# Mutations in a minibinder against a MarR family regulator

The target was a DNA-binding MarR family transcriptional regulator from Actinomycetota.

Target sequence: MPTPPASFGQTLANAEQILTVVLSRHLAERGTTPETWYALQVIATYGPGLARQELRERLEGSRTLDPESVRELLARLEADDLIRGDAEVDLTAEGQALHRGLREHIAVPTARLLGRFPADDIETTIRTLQAITERATEELAADEQPAN

Starting binder sequence: SLEIIKGSILKMIKNFAKRFKAEMKTKLSGEQREYAIESYKQRMAFLLKALRDVEAEMAEEAAAQG

Modelled complex:
Amino acid sequence: MPTPPASFGQTLANAEQILTVVLSRHLAERGTTPETWYALQVIATYGPGLARQELRERLEGSRTLDPESVRELLARLEADDLIRGDAEVDLTAEGQALHRGLREHIAVPTARLLGRFPADDIETTIRTLQAITERATEELAADEQPAN
Amino acid sequence: SLEIIKGSILKMIKNFAKRFKAEMKTKLSGEQREYAIESYKQRMAFLLKALRDVEAEMAEEAAAQG
């Protein structure tokens, strides 16, 4: 009996879920949550000058946070002086320091886990997931633009 | 802290249940539907175990401070 097409999707979803629990435990050692970490990571990755609307869309899309939860998260980060800006959002010096510290903190257990596997396998997995994401994004765009 | 971890796991449980409910509303073959249900049971059981583990750690921490 052939494996259902969802075998790839189920494998990916299961890994993401388990790895998020692991990440949550490491972030909690520094008093932080996954949603805070993801927000800092998005701003650091796509900044400087990241549009606030794009930041909200990335957080809503990638972590399935409702818009109210995202607004509350960003307001808290502003109140804590970790981010600043209105139409465009950037990390403050405090936000940059926190992001760097969290990245360094989670890098050790991440390297320990991934180091149990051949480096080529990990690199290929990353590239394949990136390529799949790009292709799926293109297909979604094509479906929204019917031929005239 | 353990309270932060517990909160994060509870959010994951809530979001996962919400996503599963939405998936059940889509068009699925009988085979796809059966697979999704079995996967949901396994993944939810993992999250519930993770929650129980945190709660046990919290109880151990409380007892050690007694």

All structures and outcomes reflect how a structure prediction model saw the interface; none was measured in a laboratory.

## Round 1: K11Q

K11, in the binder's first helix, formed a salt bridge with target E35. Its mutation to glutamine was predicted to leave binding about the same, and the starting design remained the running best. Q11 only grazed target E35 and L65, while binder Y35 gained a hydrogen bond to target S7. The salt bridge may have contributed little, or the new bond may have offset its loss.

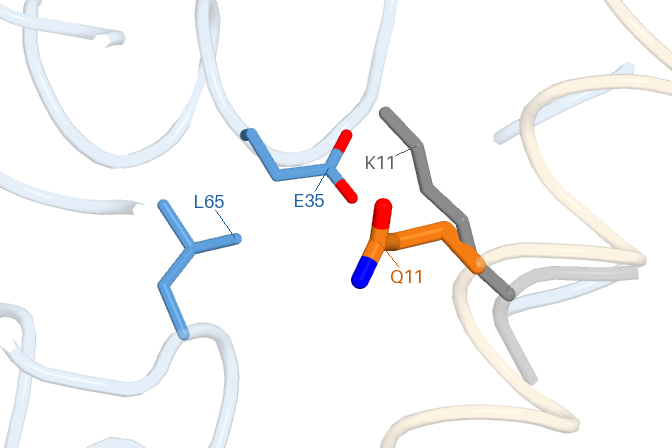
K11Q, with the old side chain in gray, the new one in orange, and target E35 and L65 in blue. Throughout, dashed lines are the polar contacts of just the one model drawn; the description keeps to bonds found in a majority of the models.

## Round 2: L47T

In the binder's second helix, threonine replaced L47, which rested against target Q17. The mutation was predicted to impair binding and was dropped. The variant could not be placed reliably on the target. A short, β-branched side chain probably could not cover Q17 as leucine had.

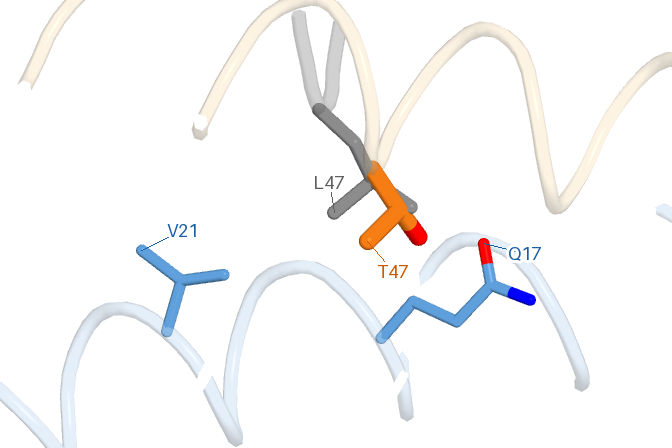
L47T beside target Q17 and V21.

## Round 3: R43Q

R43Q changed a second-helix residue that lay against target A13 and Q17. It was predicted to destabilize the complex, so arginine stayed. No dependable binding geometry emerged. Glutamine is shorter than arginine and uncharged, and either difference could have mattered.

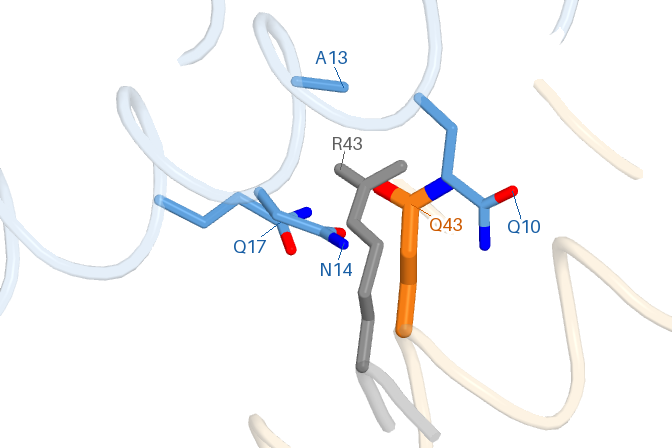
R43Q with target Q10, A13, N14 and Q17.

## Round 4: Y35E/F46M

Two second-helix residues changed together: Y35, which contacted target A6 and Q10, and F46, which contacted target I18 and V21. The pair was predicted to improve binding and became the running best.

Binder E35 kept only marginal contact with A6 and Q10, M46 settled against target Q17 and I18, and binder R43 gained a backbone hydrogen bond with Q17. Flexible methionine may have fitted the target helix better than a rigid ring, although neither mutation was tested alone.

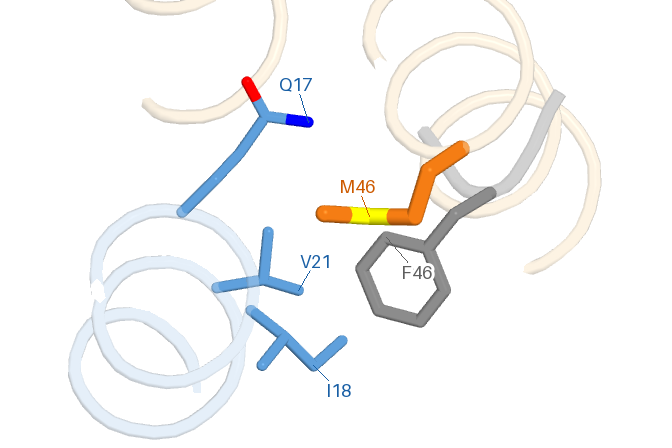
F46M near target Q17, I18 and V21.

## Round 5: K11Y/R43L

This round replaced binder K11, which leaned on and paired with target E35, and binder R43, which contacted target A13 and Q17 and hydrogen-bonded to the latter. The combination was predicted to be severely damaging and was discarded. Its bound position was uncertain. Leucine cannot make arginine's side-chain hydrogen bonds, a plausible cost given round 3, but the bulky tyrosine may also have contributed.

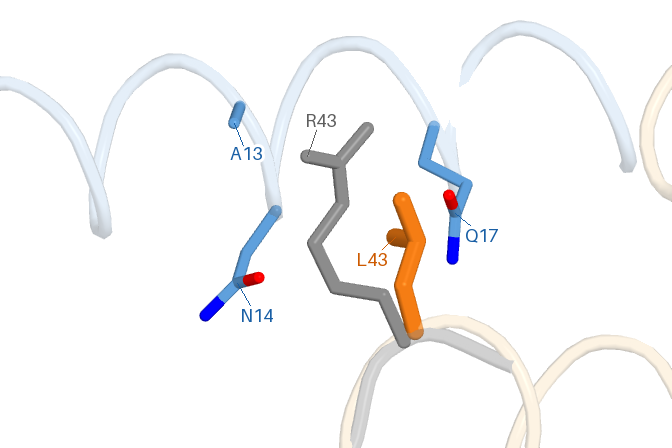
R43L laid onto the earlier design's pose, with target A13, N14 and Q17.

## Round 6: I4Q/R19L

In the binder's first helix, I4 sat against target A28 and G31, and R19 against the target loop residue T64. Changing them to glutamine and leucine was predicted to destabilize the complex greatly, and the running best stood. The new contacts could not be assigned with confidence. A polar amide may have suited the small A28 and G31 patch poorly, though its effect could not be separated from that of R19L.

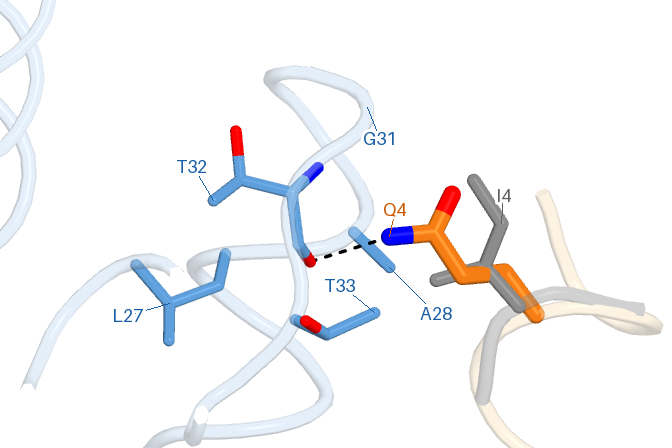
I4Q among target L27, A28, G31, T32 and T33.

## Round 7: F16L

F16, in the binder's first helix, made only glancing contact with target Q17. Leucine there was predicted to be advantageous, and F16L joined Y35E/F46M in the running best. L16 was just as peripheral to Q17, while binder S39 gained contact with target Q10. The direct contacts did not explain the result; a smaller side chain may have let the binder's helices settle differently.

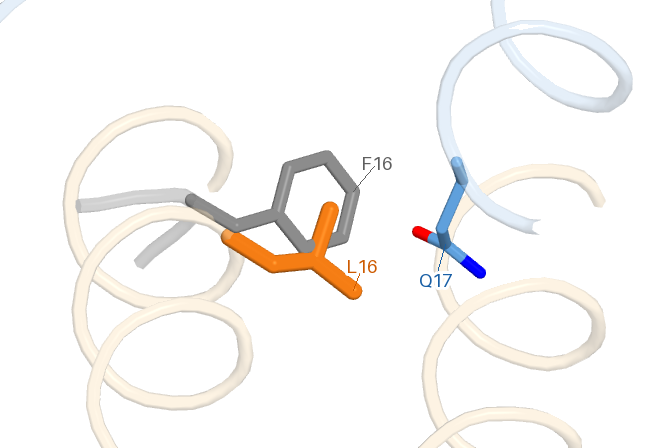
F16L next to target Q17.

## Round 8: L47F

Binder L47, still resting on target Q17, was changed to phenylalanine. This was predicted to impair binding sharply, and leucine was retained. No trustworthy bound arrangement was obtained. Together with L47T, the result suggested that the position required a particular shape, and that being hydrophobic was not enough.

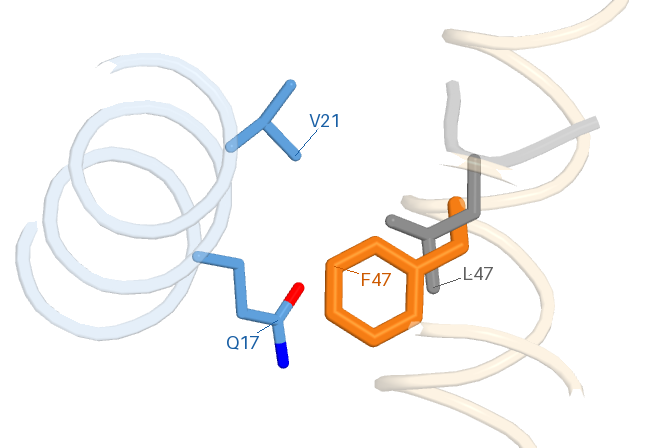
L47F with target Q17 and V21.

## Round 9: M12V/M46F

Binder M12, in the first helix, contacted target Q17, T20 and V21, while M46 met Q17, I18 and V21 from the second. Introducing valine at 12 and restoring phenylalanine at 46 was predicted to be highly damaging, and both methionines stayed. The complex was too uncertain for its contacts to be read. Both mutations put stiffer side chains against the same stretch of target helix, and either could have spoiled the fit.

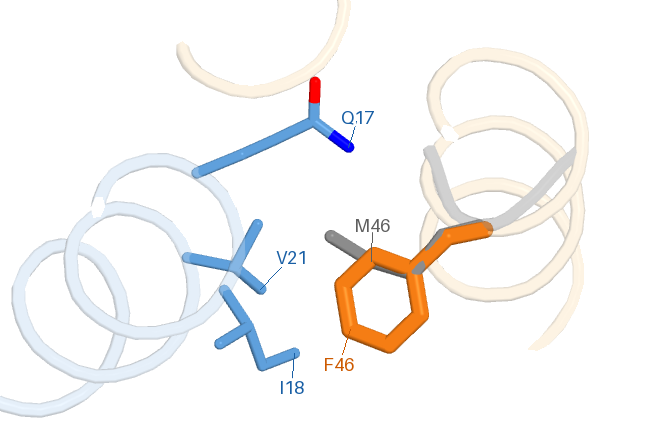
M46F superimposed on the earlier design's pose, with target Q17, I18 and V21.

## Round 10: M12F/R43G

Phenylalanine replaced binder M12, which covered target Q17, T20 and V21, and glycine replaced binder R43, which contacted target A13 and Q17 and made a backbone hydrogen bond with Q17. The pair was predicted to destabilize the complex severely and was not kept. It yielded no well-defined placement. Glycine removes side-chain packing and tends to weaken helices, while the ring may have crowded the target; their shares were unresolved.

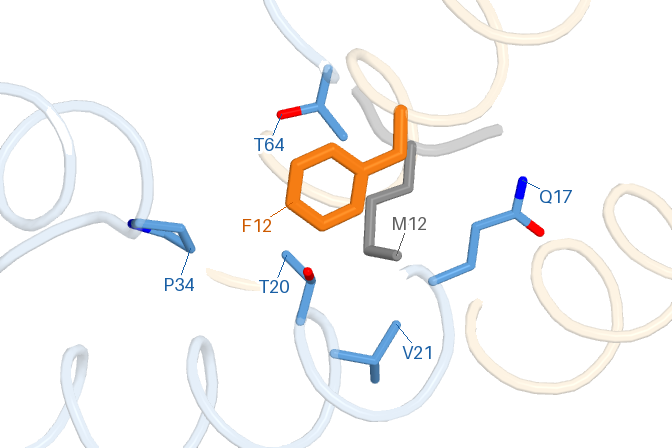
M12F with target Q17, T20, V21, P34 and T64.

## Round 11: S8E/R19L

Both mutations affected lightly engaged first-helix residues: S8 brushed target S24, T33 and P34, and R19 brushed target T64. Together they were predicted to impair binding, leaving the running best unchanged.

E8 packed against S24, T33 and P34, L19 had no persistent target contact, and a salt bridge between binder K18 and target D66 disappeared. Confining a charged glutamate without a positive partner may have cost more than its packing returned, although R19L could also have been responsible.

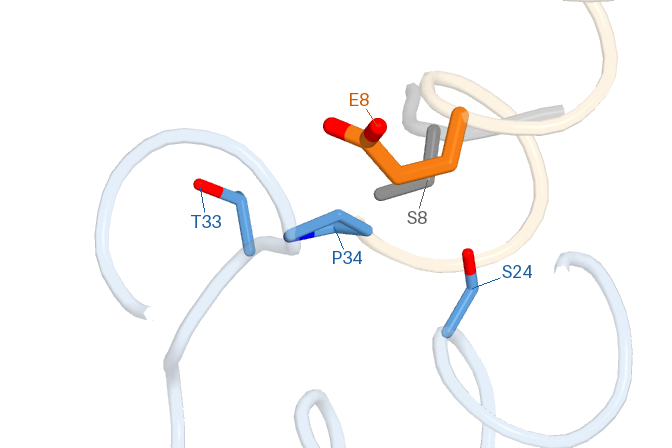
S8E beside target S24, T33 and P34.

## Round 12: E57L

E57, toward the end of the binder's second helix, formed a salt bridge with target R25. Leucine in its place was predicted to be very damaging and was rejected. The binder no longer had a clear position on the target. Loss of the charge pair was the simplest explanation, since leucine offers nothing to complement arginine's positive charge.

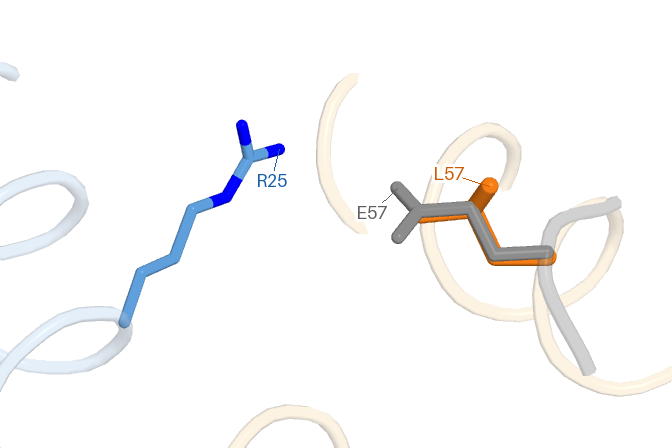
E57L near target R25.

## Round 13: E57I

The same binder glutamate, paired with target R25, was next changed to isoleucine. This too was predicted to impair binding greatly, and E57 remained. The binding geometry was again unreliable. Similar outcomes from two differently branched hydrophobic residues pointed to the missing carboxylate as the likely cause.

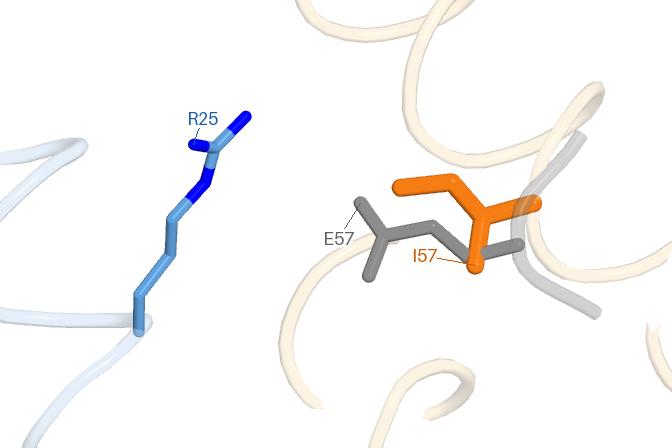
E57I near target R25.

## Round 14: R19A

Alanine replaced binder R19, which only skimmed target T64. The mutation was predicted to be tolerated, with no clear gain, and was not carried forward. A19 made no lasting contact with the target. The arginine therefore seemed dispensable, which cast suspicion on I4Q and S8E in rounds 6 and 11, although leucine at 19 need not behave like alanine.

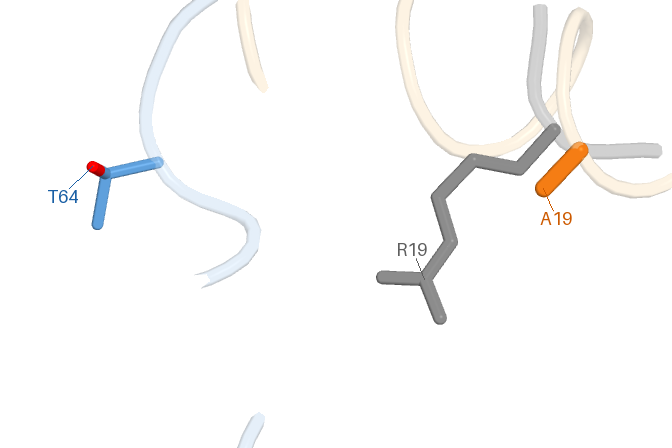
R19A with target T64.

## Round 15: L47I

L47I exchanged the binder leucine lying on target Q17 for its isomer. The change was predicted to destabilize the complex strongly and was set aside. I47 scarcely reached target Q17 and V21, although binder M46 gained contact with target N14 and binder A50 with V21. Moving the branch closer to the backbone apparently loosened the packing on Q17, and the added contacts did not compensate.

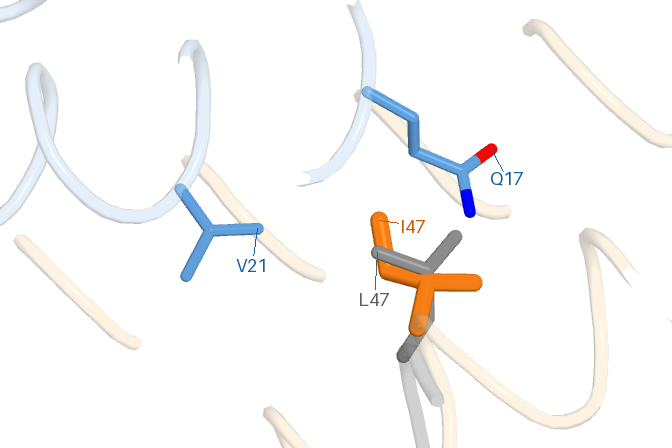
L47I alongside target Q17 and V21.

## Round 16: L47E

Glutamate was then substituted for binder L47 at its contact with target Q17. Severe damage to binding was predicted, and the running best kept leucine. No reliable model of the complex resulted. Glutamate could in principle hydrogen-bond to glutamine, but here it probably lost leucine's close fit and put a charge in a partly buried site.

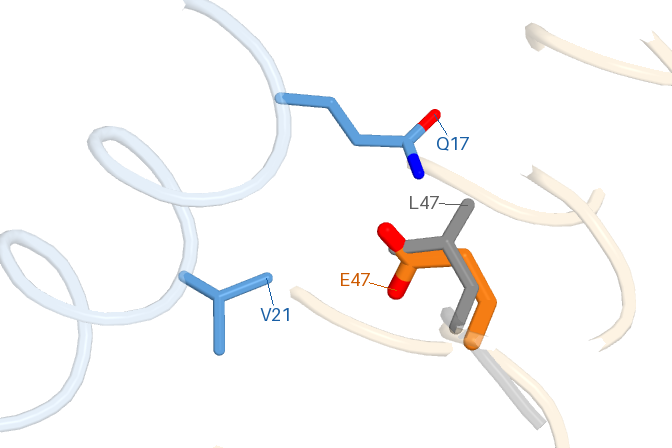
L47E laid onto the earlier design's pose, with target Q17 and V21.

## Round 17: I4F/K11Q

Binder I4 contacted target A28 and G31, while binder K11 paired with target E35 and lay near the like charge of target R76. Mutating them to phenylalanine and glutamine was predicted to impair binding heavily, so neither change was adopted.

F4 still met A28 and G31, Q11 hardly reached target E35, and binder S39 lost contact with target Q10. Because K11Q alone had been tolerated, the larger ring was the likelier cause, though that earlier test used a different background.

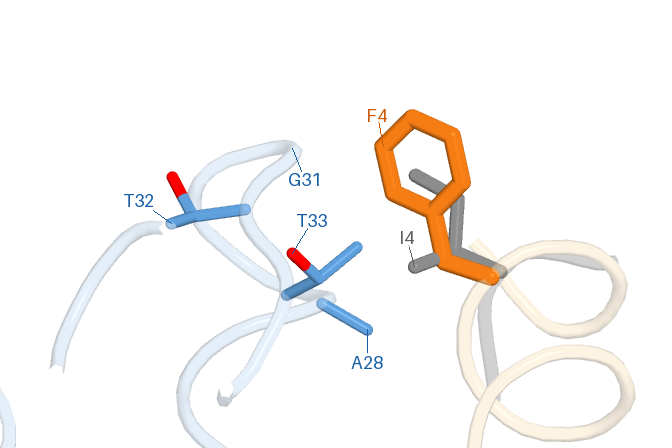
I4F with target A28, G31, T32 and T33.

## Round 18: I5Y

Tyrosine replaced I5, a first-helix residue that lay against target R25 and A28. The mutation was predicted to stabilize the complex and entered the running best.

Y5 extended across target V21, S24 and R25, and binder I9 gained contact with V21. The broad ring probably covered this face of the target helix more fully. The salt bridge between binder K18 and target D66 was lost, suggesting that it was not essential.

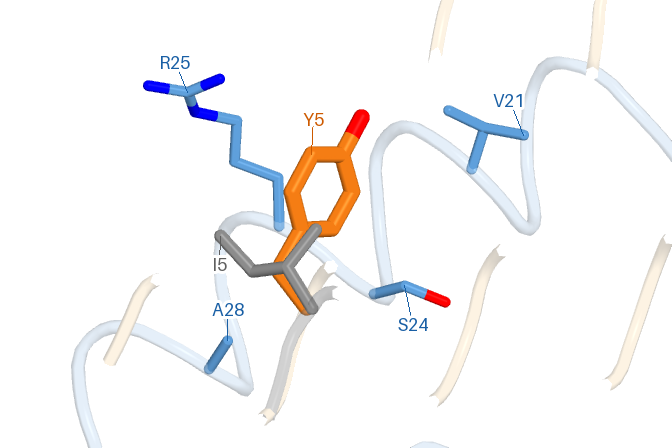
I5Y beside target V21, S24, R25 and A28.

## Round 19: I9L

Binder I9, in the first helix and now touching target V21, was changed to leucine. The exchange was predicted to be roughly neutral, and the running best retained isoleucine. L9 preserved the contact with V21, so this position appeared less sensitive to branching than position 47.

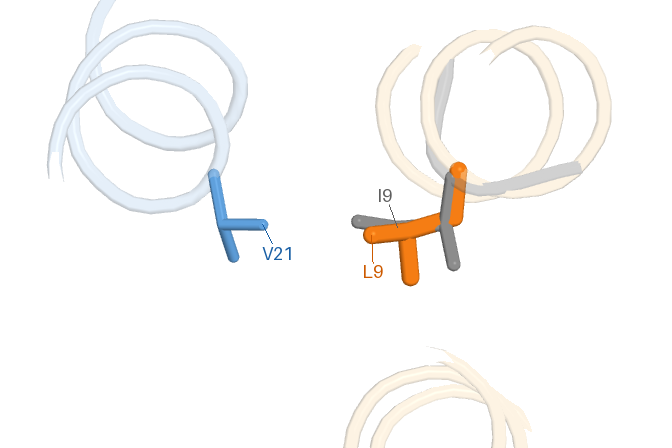
I9L next to target V21.

## Y35E/F46M/F16L/I5Y and the target's preferences

The best design overall carried Y35E/F46M/F16L/I5Y. Together these mutations were predicted to improve binding greatly over the starting design, and the interface was modelled with confidence.

Final binder sequence: SLEIYKGSILKMIKNLAKRFKAEMKTKLSGEQREEAIESYKQRMAMLLKALRDVEAEMAEEAAAQG

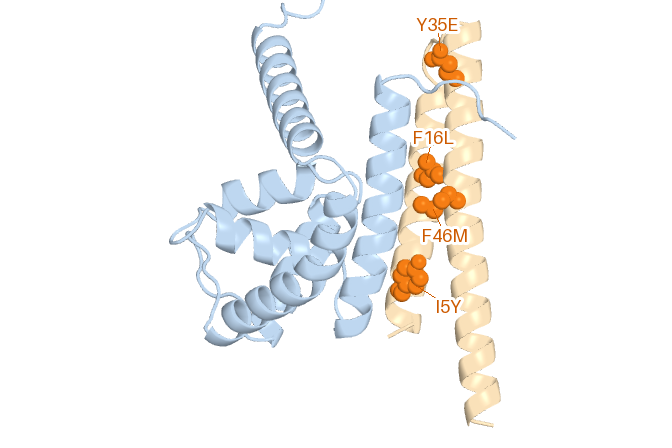
The whole final complex, with the target in pale blue, the binder in pale orange, and side chains that differ from the start as orange spheres.

The predictions favored a binder whose two helices both packed closely along the target helix bearing Q17, V21 and R25. Around Q17, they favored flexible methionines at binder positions 12 and 46, a long, hydrogen-bonding arginine at 43, and leucine at 47. The evidence for the methionines came only from paired mutations, whereas single changes supported R43 and L47.

Farther along, they favored tyrosine at binder position 5 across target V21, S24 and R25, either isoleucine or leucine at 9 against V21, and a negative charge at 57 to pair with R25. Binder I4 covered target A28 and G31, beside a backbone hydrogen bond between binder S1 and A28. Leucine was preferred to phenylalanine at binder position 16 despite little direct contact, while binder K11 and R19 each tolerated an uncharged replacement.

The changes to avoid, by these predictions, were β-branched, aromatic or acidic residues at binder position 47, hydrophobic residues at 57, and shorter, uncharged residues at 43. Less certainly, because they appeared only in pairs, the same held for glutamine or phenylalanine at 4, glutamate at 8, and valine or phenylalanine at 12.